Q: A lone cysteine sits in a loop of the site, among aspartates, isoleucines and strands rich in serine and threonine. The target is a glycosyl hydrolases family 2 sugar binding domain-containing protein from an unclassified Candidatus Puniceispirillum.

Its sequence, possibly a single domain, is: MSAETLIDVDGWATPPTLDTAVYPDPVGGWNLNVMTTNFTFDAAAAGLENVEGHGHAHVYVNGVKLGRVYGDWYHIGMLPLGRNDVSVSLYANDHSGLACDGIKITSSSTVIVEQ

The starting binder, a 124-residue nanobody, is: QVKLEESGGGLVQAGGSLRLSCAASERILTTRSVAWFRQAPGAEREFVAVINSSGVDTYYADSVKGRFTISRDNAKVTVYLQMNNLKREDTAVYFCAVQKTSSPRKKEKYYAYWGQGTQVTVSS

Modelled complex:
Amino acid sequence: MSAETLIDVDGWATPPTLDTAVYPDPVGGWNLNVMTTNFTFDAAAAGLENVEGHGHAHVYVNGVKLGRVYGDWYHIGMLPLGRNDVSVSLYANDHSGLACDGIKITSSSTVIVEQ
Amino acid sequence: QVKLEESGGGLVQAGGSLRLSCAASERILTTRSVAWFRQAPGAEREFVAVINSSGVDTYYADSVKGRFTISRDNAKVTVYLQMNNLKREDTAVYFCAVQKTSSPRKKEKYYAYWGQGTQVTVSS
Repeated sequence: MSAETLIDVDGWATPPTLDTAVYPDPVGGWNLNVMTTNFTFDAAAAGLENVEGHGHAHVYVNGVKLGRVYGDWYHIGMLPLGRNDVSVSLYANDHSGLACDGIKITSSSTVIVEQ
Repeated sequence: QVKLEESGGGLVQAGGSLRLSCAASERILTTRSVAWFRQAPGAEREFVAVINSSGVDTYYADSVKGRFTISRDNAKVTVYLQMNNLKREDTAVYFCAVQKTSSPRKKEKYYAYWGQGTQVTVSS
């Protein structure tokens, strides 16, 4: 089990929200749209001290982290044939995960890749 | 407004099973997290289970883990709660609720639309 540090946002005045959607890329592969409220992507502060409401997201495909997201769009690239779980979670500048009442702030989608 | 309709409640002996359904008049249910809450007489309404829009992420109250399963069928615009090994303390009115966004939440303040509830009574 991961020993990830969590920051609970339930007590914040304006807790962040997260929604995502995954679209086929016209040239090939897939694009992820990351939609947030009350949250500021802050690439310059990654790894530094926290500012409430600032941070980044992590993208996972089938449980494996692909990278960090500091904006509204992330190019996933190609996905394996069949069923794929694409998930995104919000993180603070210091890389603590954000949670609300013990649940990580995560948005997940299923992408079916056919030949 | 979104209209939610719970069904499947009733009287059951302890150890028995029931399957609750939450159907919506609007397809908005298929794009949002949906939860079940319950309220016993004289108690505050409490969280039972939540499922995200894709059905991948589920979370349960500790008191029901291993016994209850939340699921969804987006083609039918319906969310289910399978309740097994029912106990007297599961007796309550069960409500389905639809969240404002797709990220799962446990607290009722995050939920925009609520059903009227369905009674579950577990007898010894």

How do they meet?

A: Mostly through CDR3, with CDR2 alongside. All structures and binding outcomes here are computed, not measured. Numbering runs sequentially along each chain, without an antibody scheme.

Q: The first step is S103K in CDR3, where the serine hydrogen-bonds to the backbone of target T106. Which way does binding move?

A: Predicted binding deteriorates sharply. No reliable pose emerges, but a long, charged side chain probably fits poorly so near the target's backbone.

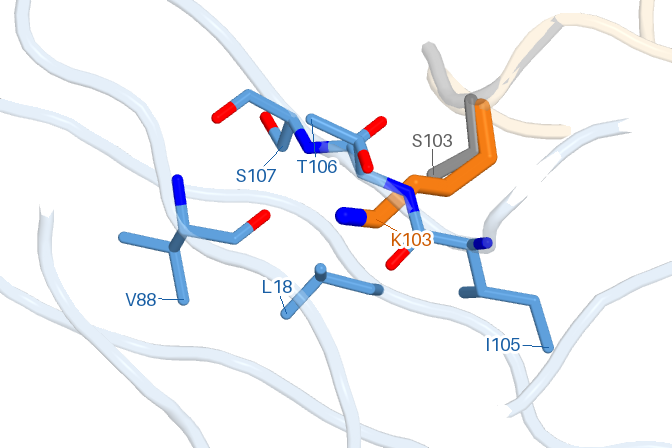
S103K is overlaid on the earlier pose near target L18, T106 and S107, with the old side chain gray, the new one orange and target residues blue. Each close-up shows one of several predicted models, with close polar atoms joined by dashes; the text goes by what most predictions agree on, which may be fewer bonds.

Q: In N52T+R105H+K109T, N52 of CDR2 grazes target S108. In CDR3, R105 hydrogen-bonds to the backbone of target P16 and rests on target C100, while K109 forms a salt bridge with target D10. Which binds more strongly, variant or running best?

A: The running best, by prediction. The variant cannot be placed with confidence. Losing arginine's reach or lysine's charge could matter, but no mutation is isolated.

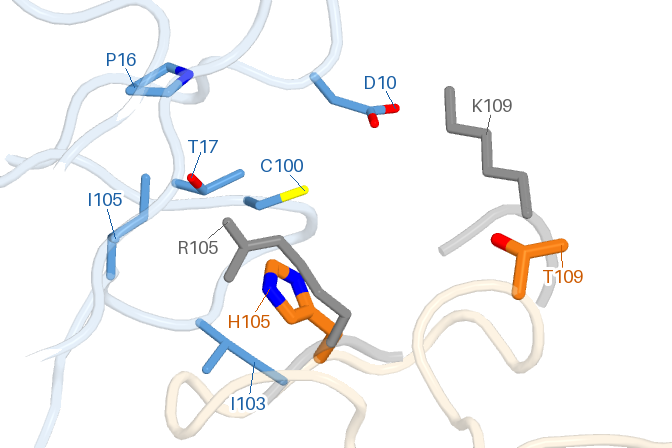
R105H and K109T are shown with target D10, P16 and C100.

Q: Y110 in CDR3 hydrogen-bonds to target D10 and lies against target C100. After Y110R, does the nanobody bind more or less avidly?

A: Less avidly, the prediction suggests, and its pose is uncertain. Despite the nearby acid, arginine may be a poor substitute for a ring against the cysteine.

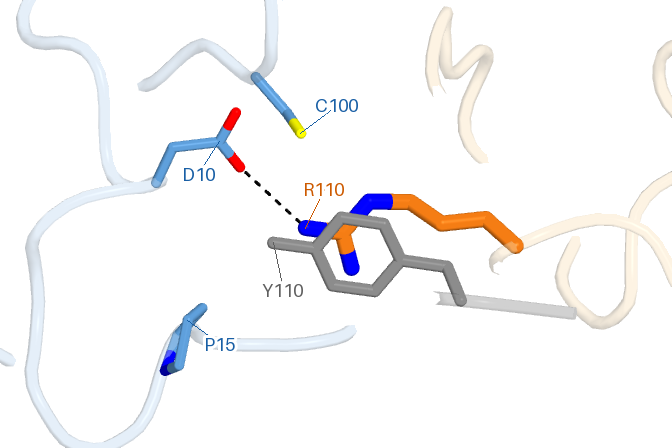
Y110R is shown with target D10, P15 and C100.

Q: S102 in CDR3 hydrogen-bonds to target D19 through both backbone and side chain. How well does S102H bind?

A: It is expected to bind far less well. There is no dependable pose, though histidine is plausibly too bulky for that close pairing.

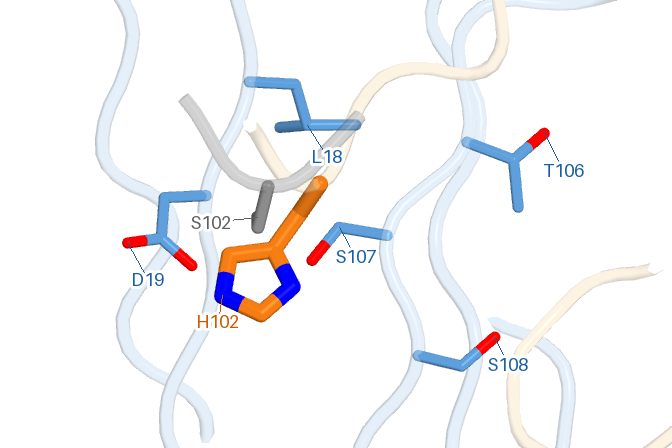
S102H is shown with target L18, D19 and S107.

Q: Next is S54L+Q99G+P104M. S54 in CDR2 hydrogen-bonds to the backbone of target S108 and touches target S109. In CDR3, Q99 has no consistent contact and P104 skims target I103 and T106. In which direction does binding go?

A: Predicted binding improves, making this the running best. L54 lies against target D85 and S108, M104 meets target I103, and G99 has no consistent partner. Binder S102 gains a bond to the backbone of target S108, and binder K107 a salt bridge with target D101. Lost are binder D57's bond to target S108, binder T101's contact with target T17, and binder S102's backbone bond to target D19. Added nonpolar packing may help, though no single mutation can take the credit.

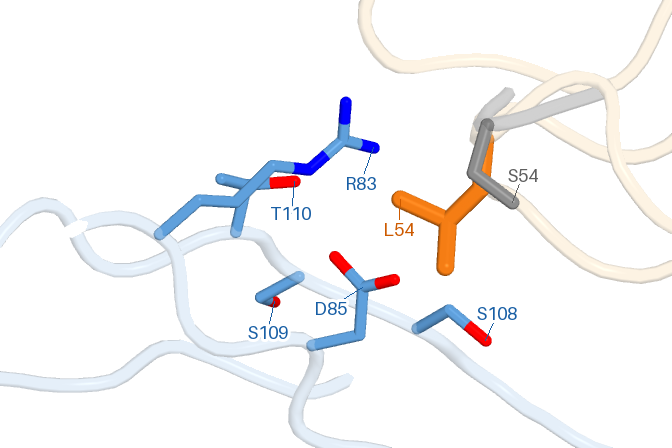
S54L is shown with target D85, S108 and S109, the old binder overlaid on the new pose.

Q: Binder N52 brushes target S108, Y59 in CDR2 leans on target I103, and binder S103 bonds to the backbone of target T106. How does N52W+Y59R+S103M rank against the running best?

A: The running best is predicted to be far stronger, and the variant has no credible pose. Crowding at 103 would echo S103K, but either other mutation could contribute.

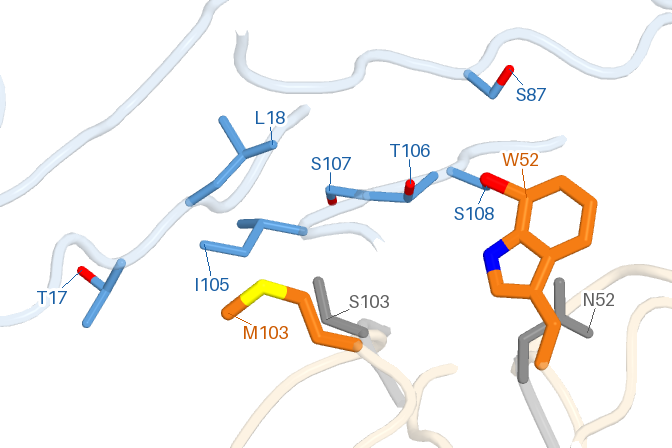
S103M and N52W are shown with target L18, T106 and S108.

Q: L54V shortens the binder side chain lying against target D85 and S108. Is binding more or less avid?

A: More avid, as modelled, so V54 is carried forward. It sits against target S108 and S109. Binder S102 trades its bond to target S108 for two to target D19, and binder S103 adds one to the backbone of target L18. The compact valine may let CDR3 settle more closely.

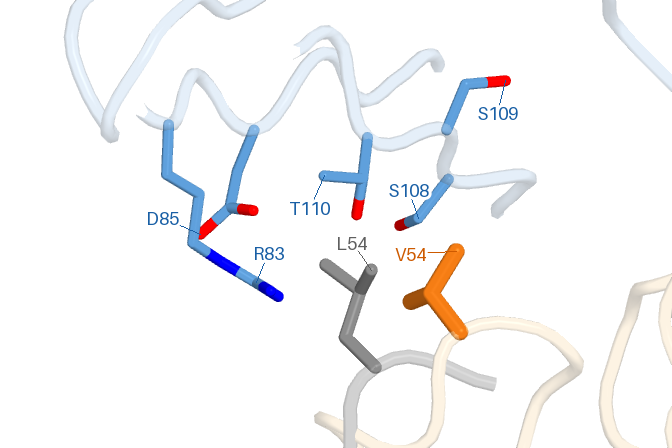
L54V is shown with target D85, S108 and S109.

Q: Binder Y110 still rests on target C100. How well does Y110E bind?

A: Less well, according to the prediction. E110 lies near target D10, so repulsion probably compounds the loss of the ring. The pose shifts: binder V56 and D57 engage target S108, while V54 loses its packing and S102 its backbone bond to target D19.

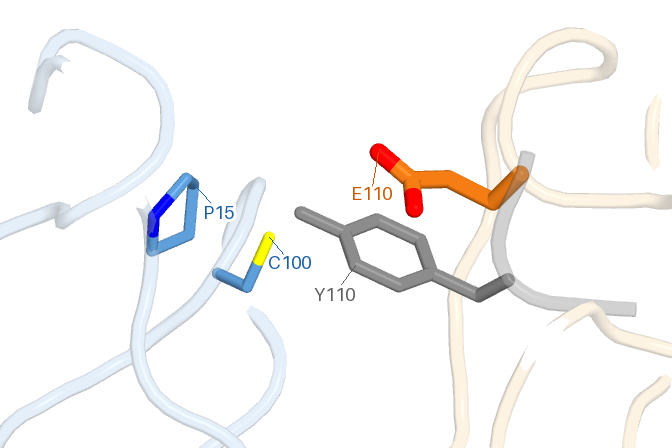
Y110E is shown with target P15 and C100.

Q: V54S+V56G+K100P replaces the valine on target S108 and S109, a CDR2 valine grazing target R83, and a CDR3 lysine grazing target D19. What happens to binding?

A: Computed binding deteriorates greatly. In a shifted pose, S54 and G56 only brush target S108, and P100 has no lasting contact. Binder D57 and T101 gain contacts, but S102 and S103 lose hydrogen bonds. Reduced CDR2 packing or a proline constraining CDR3 could be responsible.

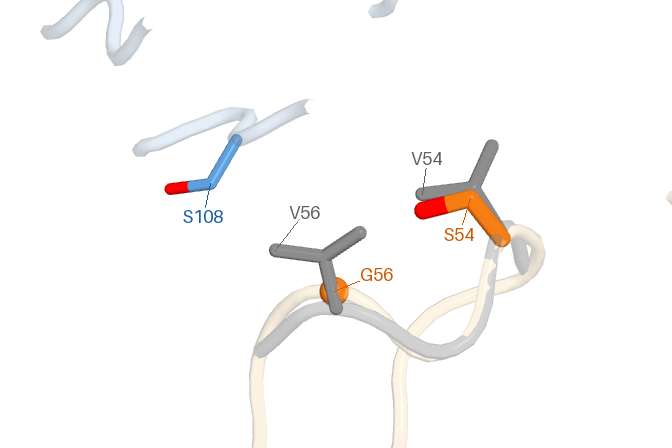
V54S and V56G are shown with target S108, the old binder overlaid on the new pose.

Q: Binder S102 now hydrogen-bonds to target S107 as well as twice to target D19. Which is stronger, S102I or the running best?

A: The running best, by a wide predicted margin. The variant finds no convincing pose. Isoleucine removes the hydroxyl and adds branched bulk, probably both unwelcome in this polar spot.

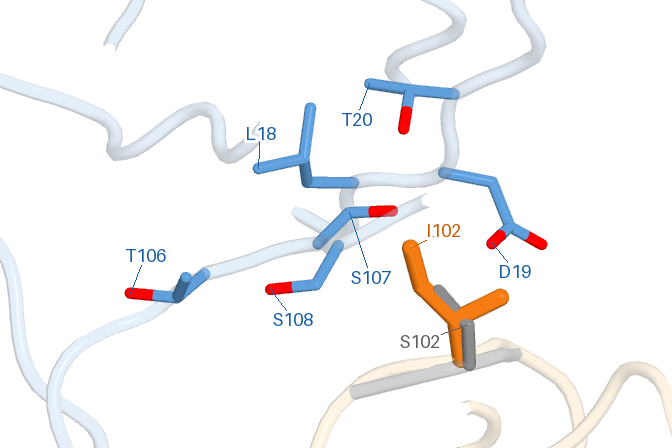
S102I is overlaid on the earlier pose near target D19, T20 and S107.

Q: S102W replaces the same serine between target D19 and S107. More avid or less?

A: Far less avid in the prediction, again without a trustworthy pose. The large ring likely has no room.

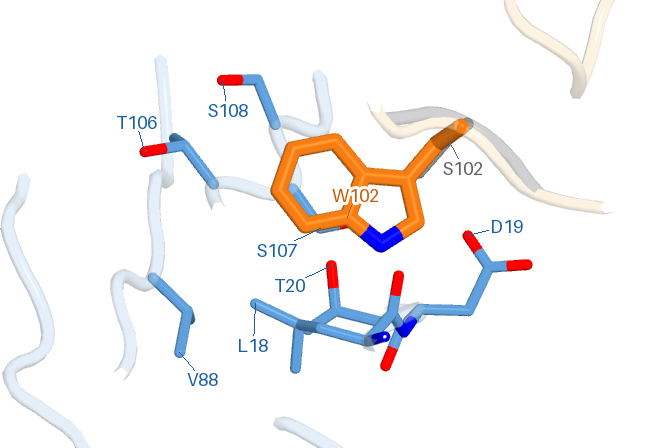
S102W is overlaid on the earlier pose near target D19, V88 and S107.

Q: Binder S103 bonds to the backbones of target L18 and T106. How well does S103V bind?

A: It is expected to bind less well. V103 touches target T17 and C100 instead, and the binder moves, losing V54's packing and S102's backbone bond to target D19. A wholly nonpolar side chain may be ill suited to the backbone groups here.

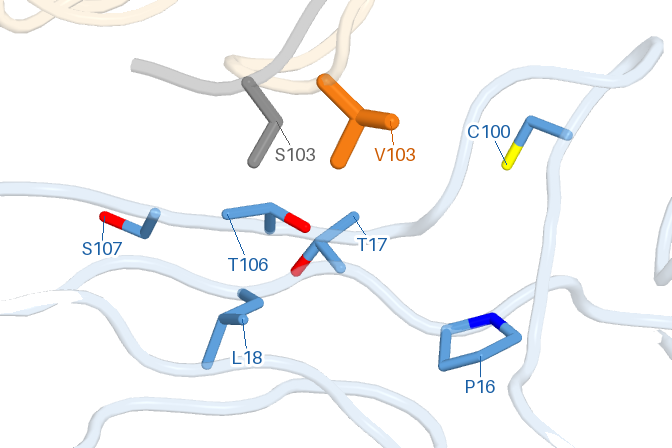
S103V is shown with target T17, L18, C100 and T106.

Q: Y110P replaces the binder's tyrosine on target C100. Which way does binding go?

A: Steeply downward, by prediction. P110 makes no stable contact, and the pose shifts with the same gains and losses elsewhere as for Y110E. All three replacements remove the aromatic ring, which suggests it matters; proline may also distort the loop.

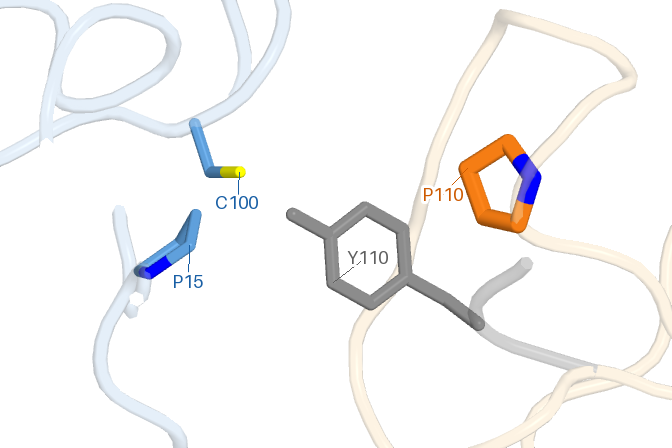
Y110P is shown with target P15 and C100.

Q: S102H comes up again, now with the serine bonded to target D19 and S107. How does it rank against the running best?

A: The running best is computed to bind much more strongly. H102 keeps a hydrogen bond to target D19, but its backbone bond and the link to target S107 disappear. The pose shifts, costing binder V54's packing and S103's bond to target L18. Polarity alone seems insufficient without small size.

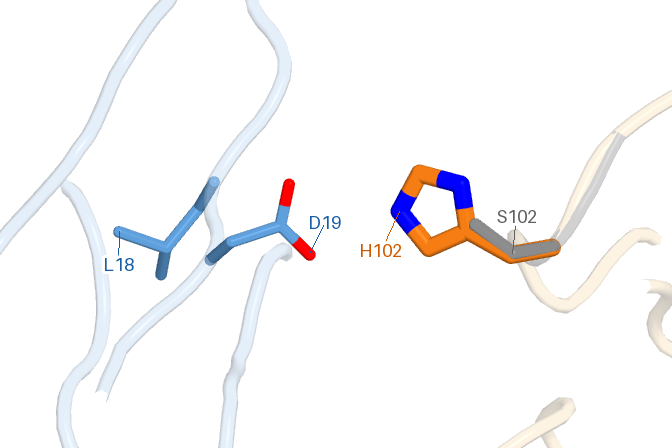
S102H is shown with target L18 and D19, the old binder overlaid on the new pose.

Q: T101 in CDR3 sits against target D19. Does T101M bind more or less avidly?

A: Much less avidly, as modelled. M101 touches target T17 instead. Binder S102 loses its backbone bond to target D19, and S103 its bonds to target L18 and T106. The longer side chain may pry its neighbours off the strands.

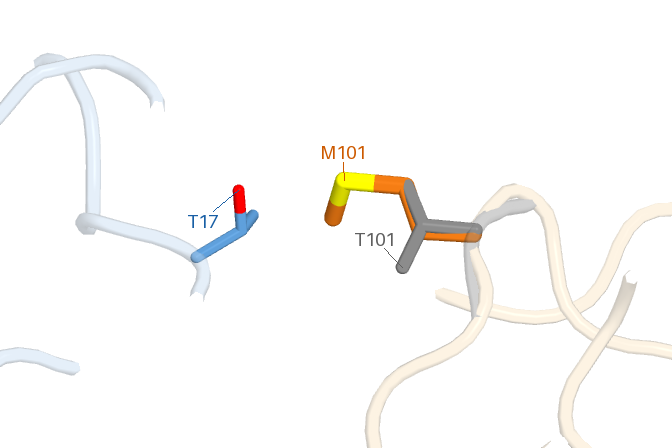
T101M is shown with target T17, the old binder overlaid on the new pose.

Q: S103T changes the binder serine bonded to the backbones of target L18 and T106. How well does it bind?

A: Probably better than before, the prediction indicates, and it becomes the running best. T103 nestles against target L18, T106 and S107, although serine's hydrogen bonds no longer appear. The extra methyl may fill space while the hydroxyl suits the polar surroundings. The contacts do not fully explain why the similarly shaped valine fares worse.

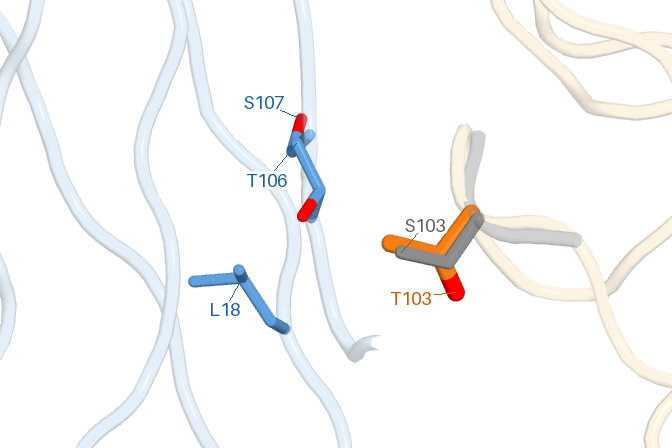
S103T is shown with target L18, T106 and S107.

Q: Which design is best overall?

A: The one carrying S54V+Q99G+S103T+P104M. It is predicted to bind far better than the start, with moderate confidence in the modelled interface.

Its sequence is: QVKLEESGGGLVQAGGSLRLSCAASERILTTRSVAWFRQAPGAEREFVAVINSVGVDTYYADSVKGRFTISRDNAKVTVYLQMNNLKREDTAVYFCAVGKTSTMRKKEKYYAYWGQGTQVTVSS

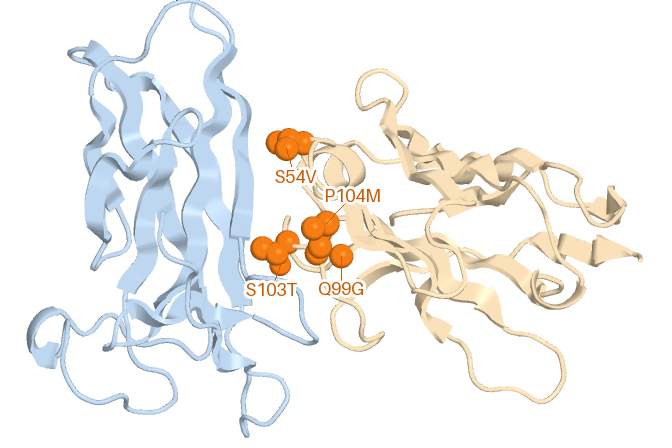
The final complex shows the target in pale blue and the binder in pale orange, with side chains that differ from the start as orange spheres.

Q: What does this target want from a binder?

A: The predictions favor small, hydroxyl-bearing CDR3 residues against the target's strands: T101 on target L18 and D19, S102 bonded to target D19 and S107, and T103 against target L18, T106 and S107. In CDR2, they prefer valine to leucine at 54, beside target S108 and S109.

At the target's loops, they favor keeping binder Y110 on target C100. The best design also sets Y59 and M104 on target I103, R105 on target P16 and C100, K106 on target D101, and K107 between target D10 and D101, though none of these is tested alone.

They disfavor bulky side chains at binder positions 101 to 103, valine at 103, and trading the ring at 110 for a charge or a proline.